Student: What is the target, and where does the binder sit?

Tutor: It is a BON domain-containing protein from Rhizobium, possibly just one domain of it. The site is a mostly helical surface, with hydrophobic side chains bordered by polar groups and loops. All structures and binding outcomes here come from computation, not measurement.

Student: The target sequence is: MSFEPESLAHDQLANVQAAVSMEPELESSSISVSMVGRSVLLEGNVADYGDREKATAIAALIAGPENVSDRMRDRDEMASTSPTQE

The starting design, a 94-residue minibinder, is: NLSLPAQRRMQRQLRELIRRIKRWKKGQSKEVRDAARIIIRHLKRILKVKDKEKALKHLNAVLSMLLNAAQHGEPEFYIFYYMLLEIYDSVANQ

Backbone model:
């Protein structure tokens, strides 16, 4: 007999939001998490590249690395133009 | 908030799960150890949670981490997933 844990999968957005907000090494108050299709979209401003990588790693662990889109900006990127959507 | 006995039960179960993942990960690849490290860090965070709804929310996030890791070809993560699901159900029935 096989089982499909579909109820946990449908909470993917809530799971990423919870994990990012609870991460002790990440200041996440300016990070917004949303869904685009099956992908998790991370937006907002982070202090540095390290915080960006932590948020992305958490989302990838929950959703799979192929299902994470990183649209966050760090302090250095705030002085530049918006990234190109692919 | 969870009652003190419920908090202690959850903590005991989580500490046992953490010990088991720590022992198991020593024989695994760097990628698996890195995933396990994130999972352990979040389980340790739950040890400090007193609010039932916050505990369930964070437990659910870690269940999702374990399920995804298991589906990406590391089937022993299914063992830890079901152990944590038992903990989740225990907390949910408080």
């Amino acid at each position: 007999m096989s089982f499909e844990p579909e109820s946990l999968a449908h909470d993917q957005l809530a799971n990423v939001q919870a994990a990012v907000s609870m991460e002790p090494e990440l200041e996440s108050s300016s990070i917004s998490v949303s869904m685009v299709g099956r992908s998790v979209l991370l937006e907002g401003n982070v202090a540095d590249y390290g915080d960006r990588e932590k948020a992305t790693a958490i989302a990838a662990l929950i959703a799979g690395p192929e299902n994470v889109s990183d649209r966050m900006r760090d302090r250095d990127e705030m002085a530049s133009t918006s990234p190109t959507q692919e | 908030n969870l009652s003190l006995p419920a908090q202690r039960r959850m903590q005991r179960q989580l500490r046992e799960l953490i010990r088991r993942i720590k022992r198991w990960k020593k024989g695994q690849s760097k990628e698996v150890r890195d995933a396990a490290r994130i999972i352990i860090r979040h389980l340790k965070r739950i040890l400090k949670v007193k609010d039932k709804e916050k505990a369930l929310k964070h437990l659910n996030a870690v269940l999702s981490m374990l399920l995804n890791a298991a589906q990406h070809g590391e089937p022993e993560f299914y063992i830890f997933y079901y152990m944590l699901l038992e903990i989740y159900d225990s907390v949910a029935n408080q």

How do they meet?

Tutor: On binder helix 2, I38 rests against target L61, R41 and H42 engage target E23, and R45 touches target M22. On helix 3, K57 and H58 meet target A18 and M22, while N60, A61 and S64 surround target N15. Binder M65 covers target L61 and I62. Each variant is built from, and compared with, the best design so far, the incumbent.

Student: What does the swap Q94N do?

Tutor: Predicted binding is unchanged. This is the binder's last residue, in a loop, and neither amide keeps contact with the target. The starting design remains the incumbent.

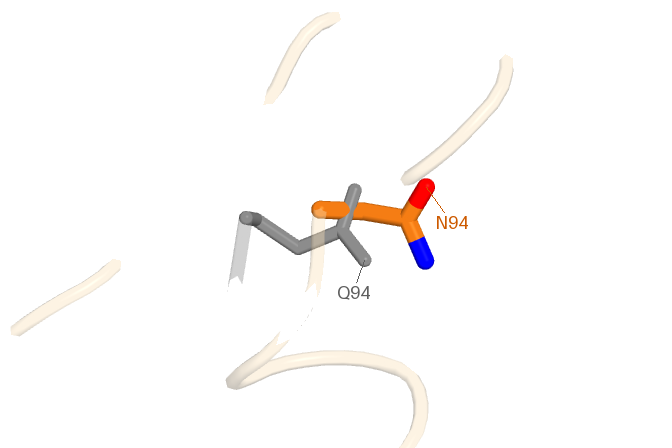
Q94N, with the old side chain gray and the new one orange; target residues, blue in close-ups, are too distant to appear here. Each close-up shows one of several predicted models, with close polar atoms joined by dashes; the text goes by what most predictions agree on, which may be fewer bonds.

Student: And L67I, on helix 3?

Tutor: It comes out level in the prediction and is not kept. Leucine touches target P5, whereas isoleucine has no steady partner, so that contact seems to contribute little.

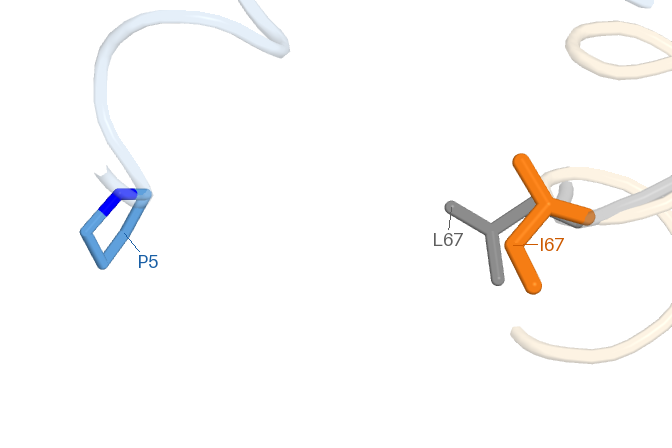
L67I beside target P5.

Student: What about L63K?

Tutor: The prediction is about the same, so L63 stays. This helix 3 leucine has no lasting target contact. The lysine variant cannot be placed reliably, which leaves no structural explanation.

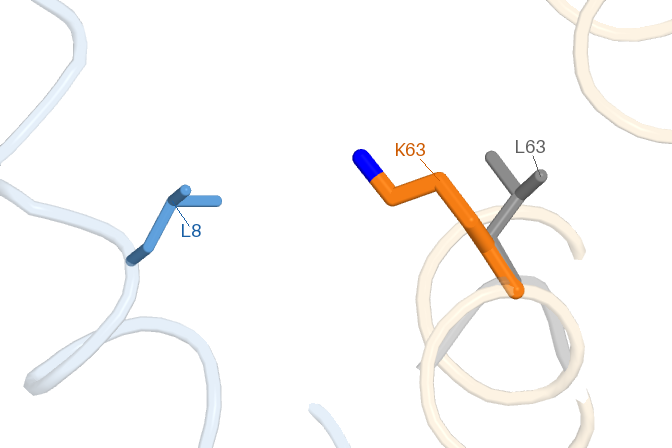
L63K with target L8.

Student: What happens with H58Y and G73I together?

Tutor: Predicted binding is greatly improved, and both helix 3 swaps enter the incumbent. Tyrosine lies against target M22 as histidine does, and I73 grazes target L61, where glycine has no steady contact. Binder H42 also changes partners, leaving target E23 to hydrogen-bond with the backbone of A19 and press against I58. A larger ring may cover the methionine better, but this pair alone cannot assign credit to either swap.

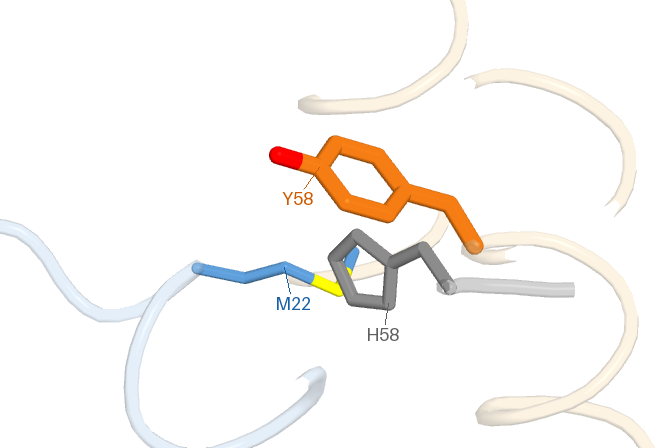
H58Y beside target M22.

Student: How does R41N fare?

Tutor: It comes out ahead in the prediction and is carried forward. The helix 2 arginine forms a salt bridge with target E23, while asparagine has no stable partner. The contacts do not explain the gain, but they show that a modelled salt bridge can be dispensable.

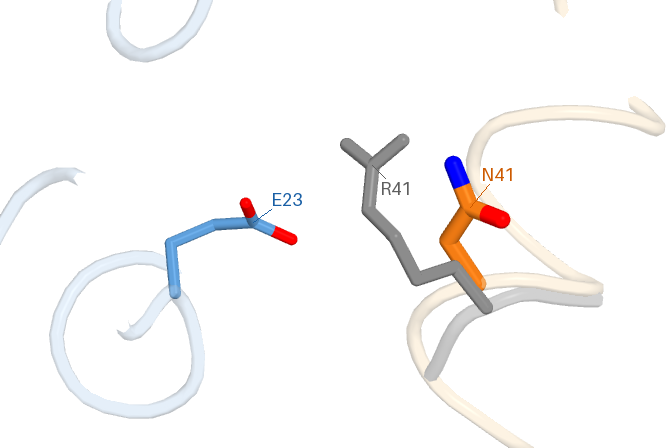
R41N with target E23.

Student: And N60R combined with A61Q?

Tutor: Predicted affinity is much lower, so neither is kept. In the incumbent, N60 hydrogen-bonds to target N15 and A61 sits against the same residue. The variant's placement is uncertain. Two longer side chains on helix 3 may crowd this close polar fit, though either could be responsible.

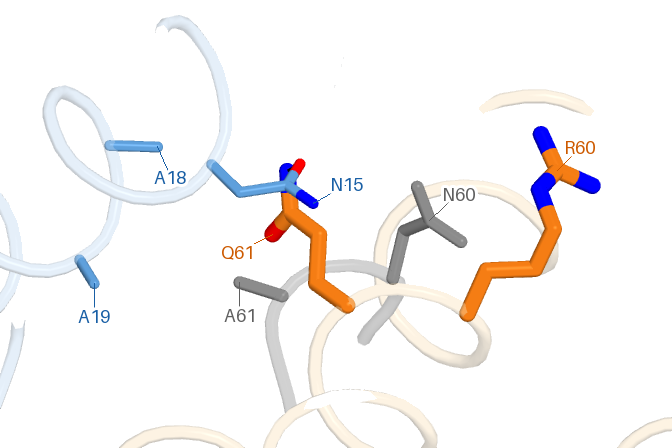
N60R and A61Q with target N15, A18 and A19.

Student: What does I38L do on helix 2?

Tutor: It is predicted to impair binding severely, and I38 stays. Both isomers contact target A57 and L61, and the variant even adds a contact between binder L67 and target F3, so the partners alone do not account for the loss. Perhaps isoleucine's branch near the backbone fits this surface better.

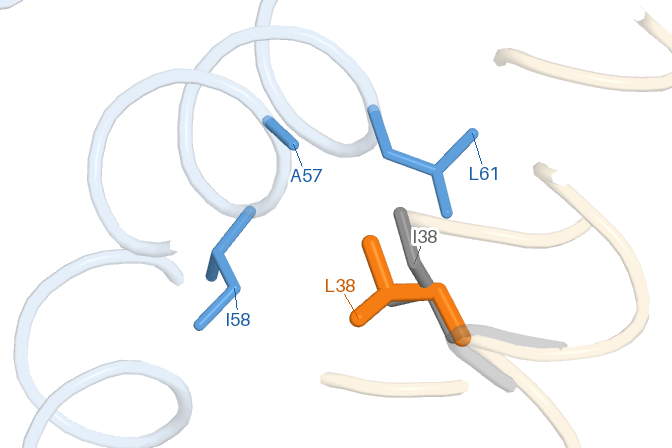
I38L with target A57, I58 and L61.

Student: What about Y58Q?

Tutor: Predicted binding is reduced, so tyrosine remains. Glutamine still reaches target M22, but a flexible polar amide probably suits methionine less well than a broad aromatic face. Because I73 is present in both designs, this supports a contribution from Y58 itself.

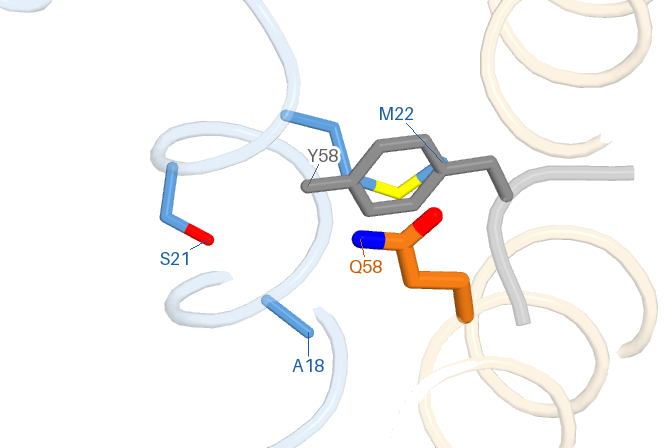
Y58Q with target A18, S21 and M22.

Student: And I39T with K57A?

Tutor: The pair falls far behind in the prediction and is dropped. I39 on helix 2 leans on target L61, and K57 on helix 3 lies against target A18. Their smaller replacements only brush those partners. Both swaps remove nonpolar surface, a plausible cause, but their effects cannot be separated.

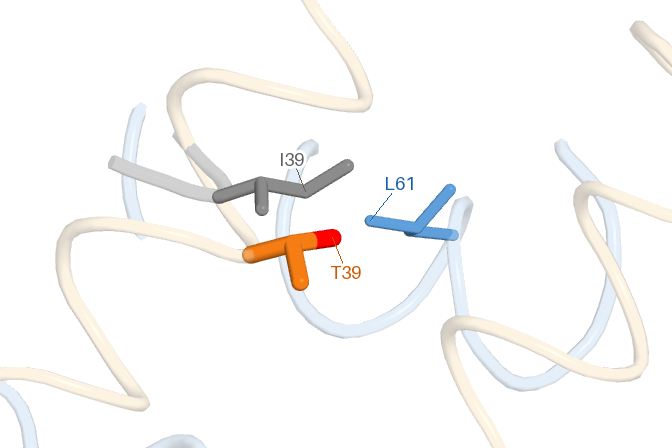
I39T beside target L61.

Student: How does A35Q compare?

Tutor: Predicted binding is sharply reduced, and alanine stays. This helix 2 residue just grazes target L61, and the variant has no dependable pose. One reading is that the gap accepts a methyl group but not a longer polar chain. A faint contact need not mean spare room.

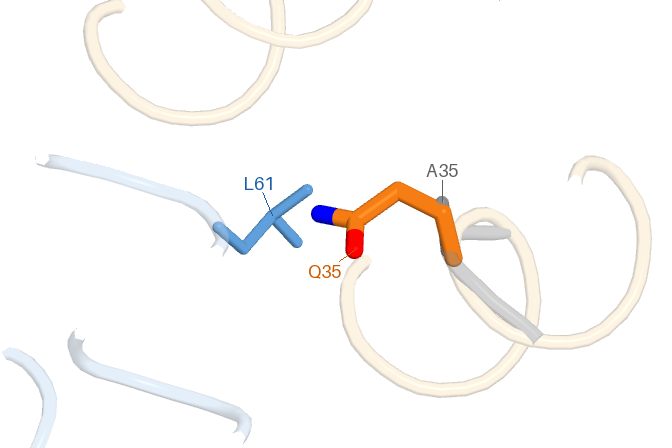
A35Q near target L61, with the variant laid onto the earlier design's pose.

Student: What happens with N68Y?

Tutor: Predicted affinity is higher, making this the new incumbent. On helix 3, asparagine contacts target L61 and I62, whereas tyrosine spans L61 and the loop residue G64. Binder A35 also settles against target L61. The ring probably gains by covering the leucine and the backbone that glycine leaves exposed.

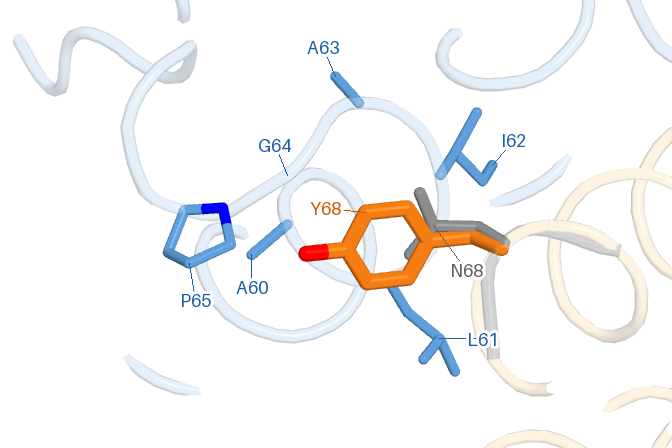
N68Y with target A60 through P65, with the old binder laid onto the new pose.

Student: And V62A, on the same helix?

Tutor: It comes out far behind in the prediction, so valine is retained. V62 only skims target M22, and alanine loses even that, although binder Y58 gains a contact with target A18. So small a contact hardly explains the drop. Valine may instead support the packing of the binder's own helices.

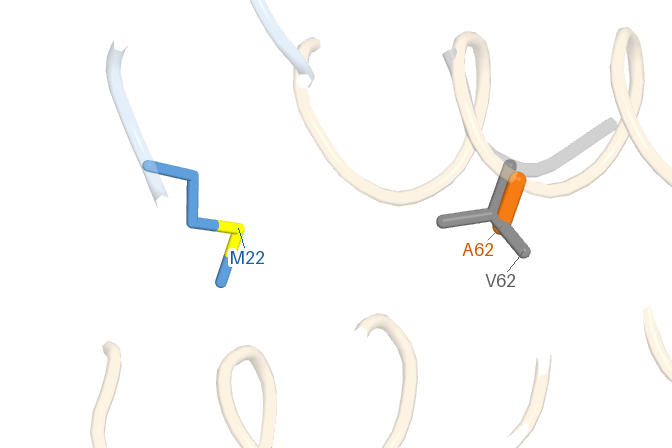
V62A with target M22.

Student: What does M65I do?

Tutor: It is predicted to impair binding and is set aside. Either residue reaches from helix 3 to target L61 and I62, but with isoleucine, helix 2 loses contacts: I38 with target A57, I39 with target L61, and R45 with target P24. Flexible, unbranched methionine may let both helices seat together.

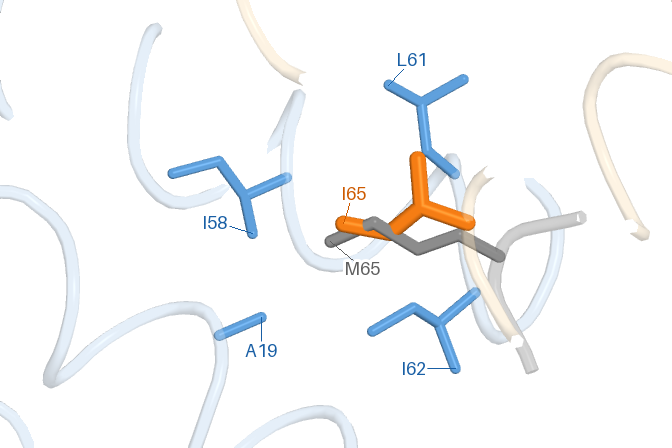
M65I among target A19, I58, L61 and I62.

Student: What about L67M?

Tutor: Predicted binding is unchanged, and the incumbent stands. Neither side chain holds a target contact in this background. Binder R45 gains a hydrogen bond to the backbone of target M22, without evident benefit.

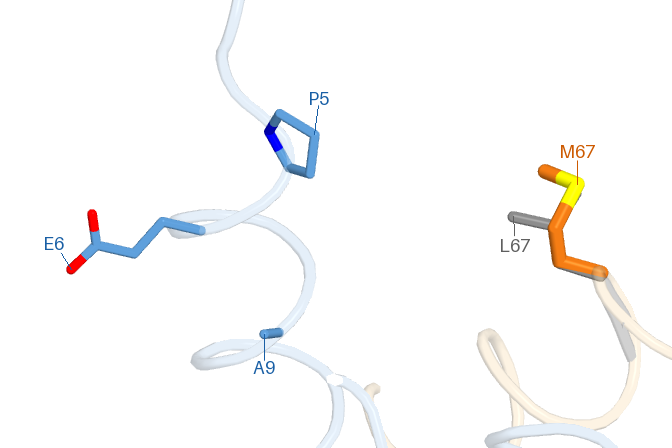
L67M with target P5, E6 and A9.

Student: And L67Y together with Y78M?

Tutor: They tie with the incumbent in the prediction and are not adopted. Neither position 67 nor position 78, on helix 4, steadily engages the target before or after. Binder A35 loses its contact with target L61 at no apparent net cost.

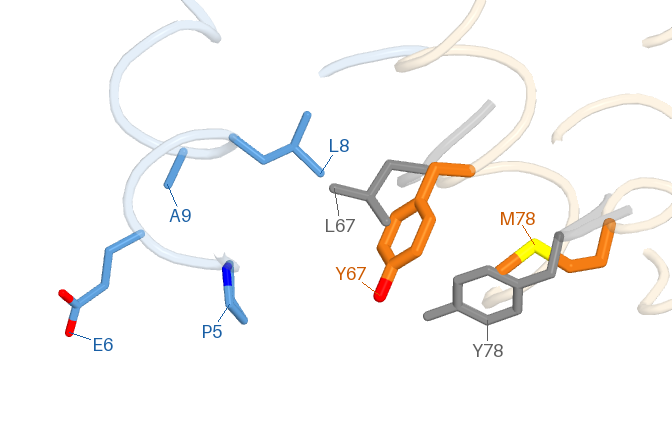
L67Y and Y78M with target P5, E6, L8 and A9.

Student: How does M65I fare alongside L67R?

Tutor: Predicted affinity is lower, so both are left out. I65 keeps methionine's partners, target L61 and I62, but binder I38 and I39 again lose target A57 and L61, respectively. Position 67 has no steady partner either way. The resemblance to M65I alone suggests that this swap drives the loss.

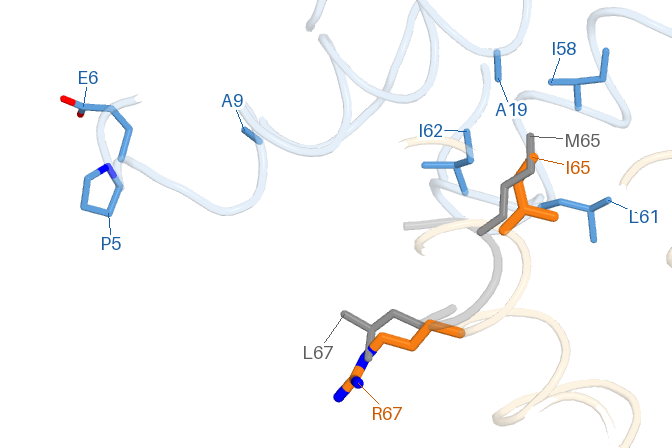
M65I and L67R with target residues including P5, E6, L61 and I62.

Student: What happens with Y58L?

Tutor: Predicted binding is greatly reduced, and Y58 stays. Leucine keeps the contact with target M22 and adds A18, while binder R45 and S64 gain hydrogen bonds to the target's M22 backbone and N15. However, binder I46 loses its hold on M22. Taken with Y58Q, this suggests that tyrosine's ring organizes the packing around that methionine in a way that extra contacts cannot replace.

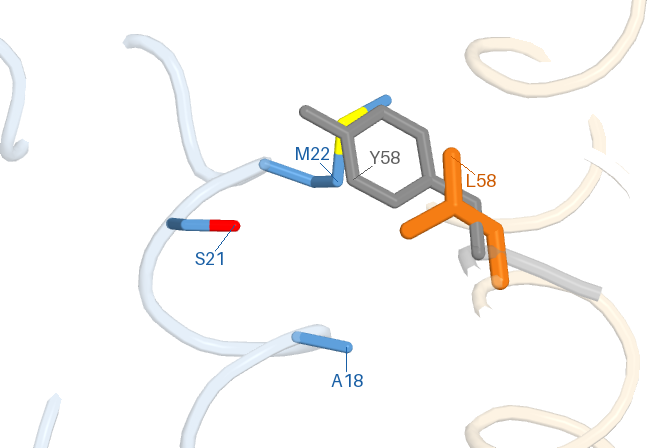
Y58L with target A18, S21 and M22.

Student: And Q71E?

Tutor: The prediction shows no real change, so Q71 remains. Neither residue at this helix 3 position contacts the target consistently, which may be why the added negative charge matters little.

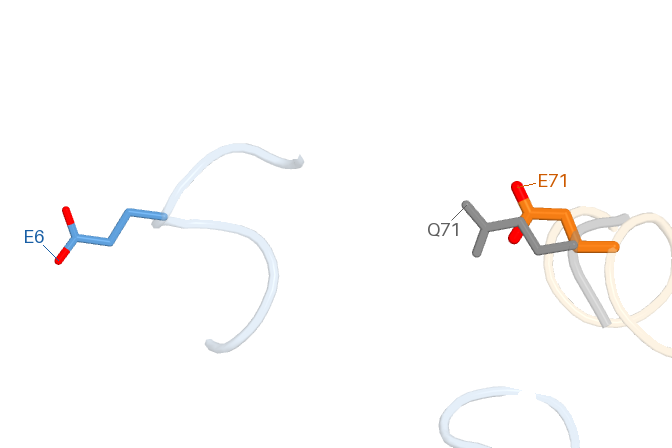
Q71E with target E6.

Student: Which design is best overall?

Tutor: The one carrying R41N, H58Y, N68Y and G73I. Its predicted binding is greatly improved over the start, and its interface is modelled with confidence. Its sequence is: NLSLPAQRRMQRQLRELIRRIKRWKKGQSKEVRDAARIIINHLKRILKVKDKEKALKYLNAVLSMLLYAAQHIEPEFYIFYYMLLEIYDSVANQ

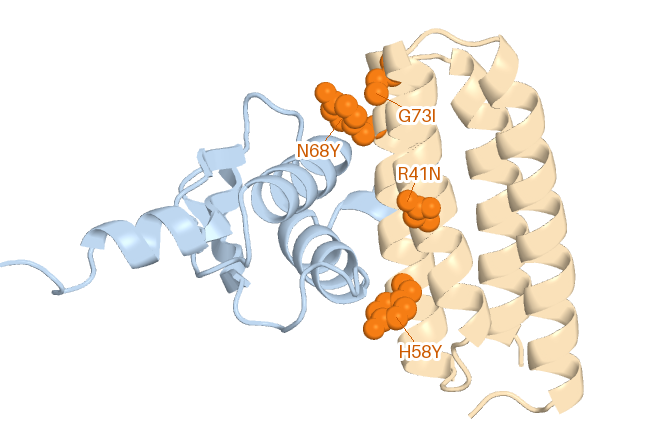
The final complex, with the target pale blue, the binder pale orange and the side chains that differ from the start as orange spheres.

Student: What does this target want from a binder?

Tutor: The predictions favor closely fitted packing around target L61 and M22. Around L61, they favor a small A35, isoleucine at 38, a flexible M65 that also covers target I62, and an aromatic Y68 reaching target G64. Hydrophobic I39 belongs to this group too, though its swap is only seen in a pair.

Around target M22, they favor tyrosine at binder position 58, with I46 alongside and valine retained at 62. Binder H42 links the two patches, touching target M22 and I58 while hydrogen-bonding to the backbone of A19. Nearby, binder K57 meets target A18, and compact N60, A61 and S64 fit around target N15, with N60 hydrogen-bonding to it and to the backbone of target L8.

The predictions disfavor glutamine at binder position 35, lengthening 60 and 61 together, trimming 39 and 57 together, and shrinking 62. Hydrophobicity alone is not enough, since leucine at 38 or 58 and isoleucine at 65 all lower predicted affinity. The salt bridge to target E23 appears unnecessary, and the swaps tried at binder positions 63, 67, 71, 78 and 94 offer no predicted gain.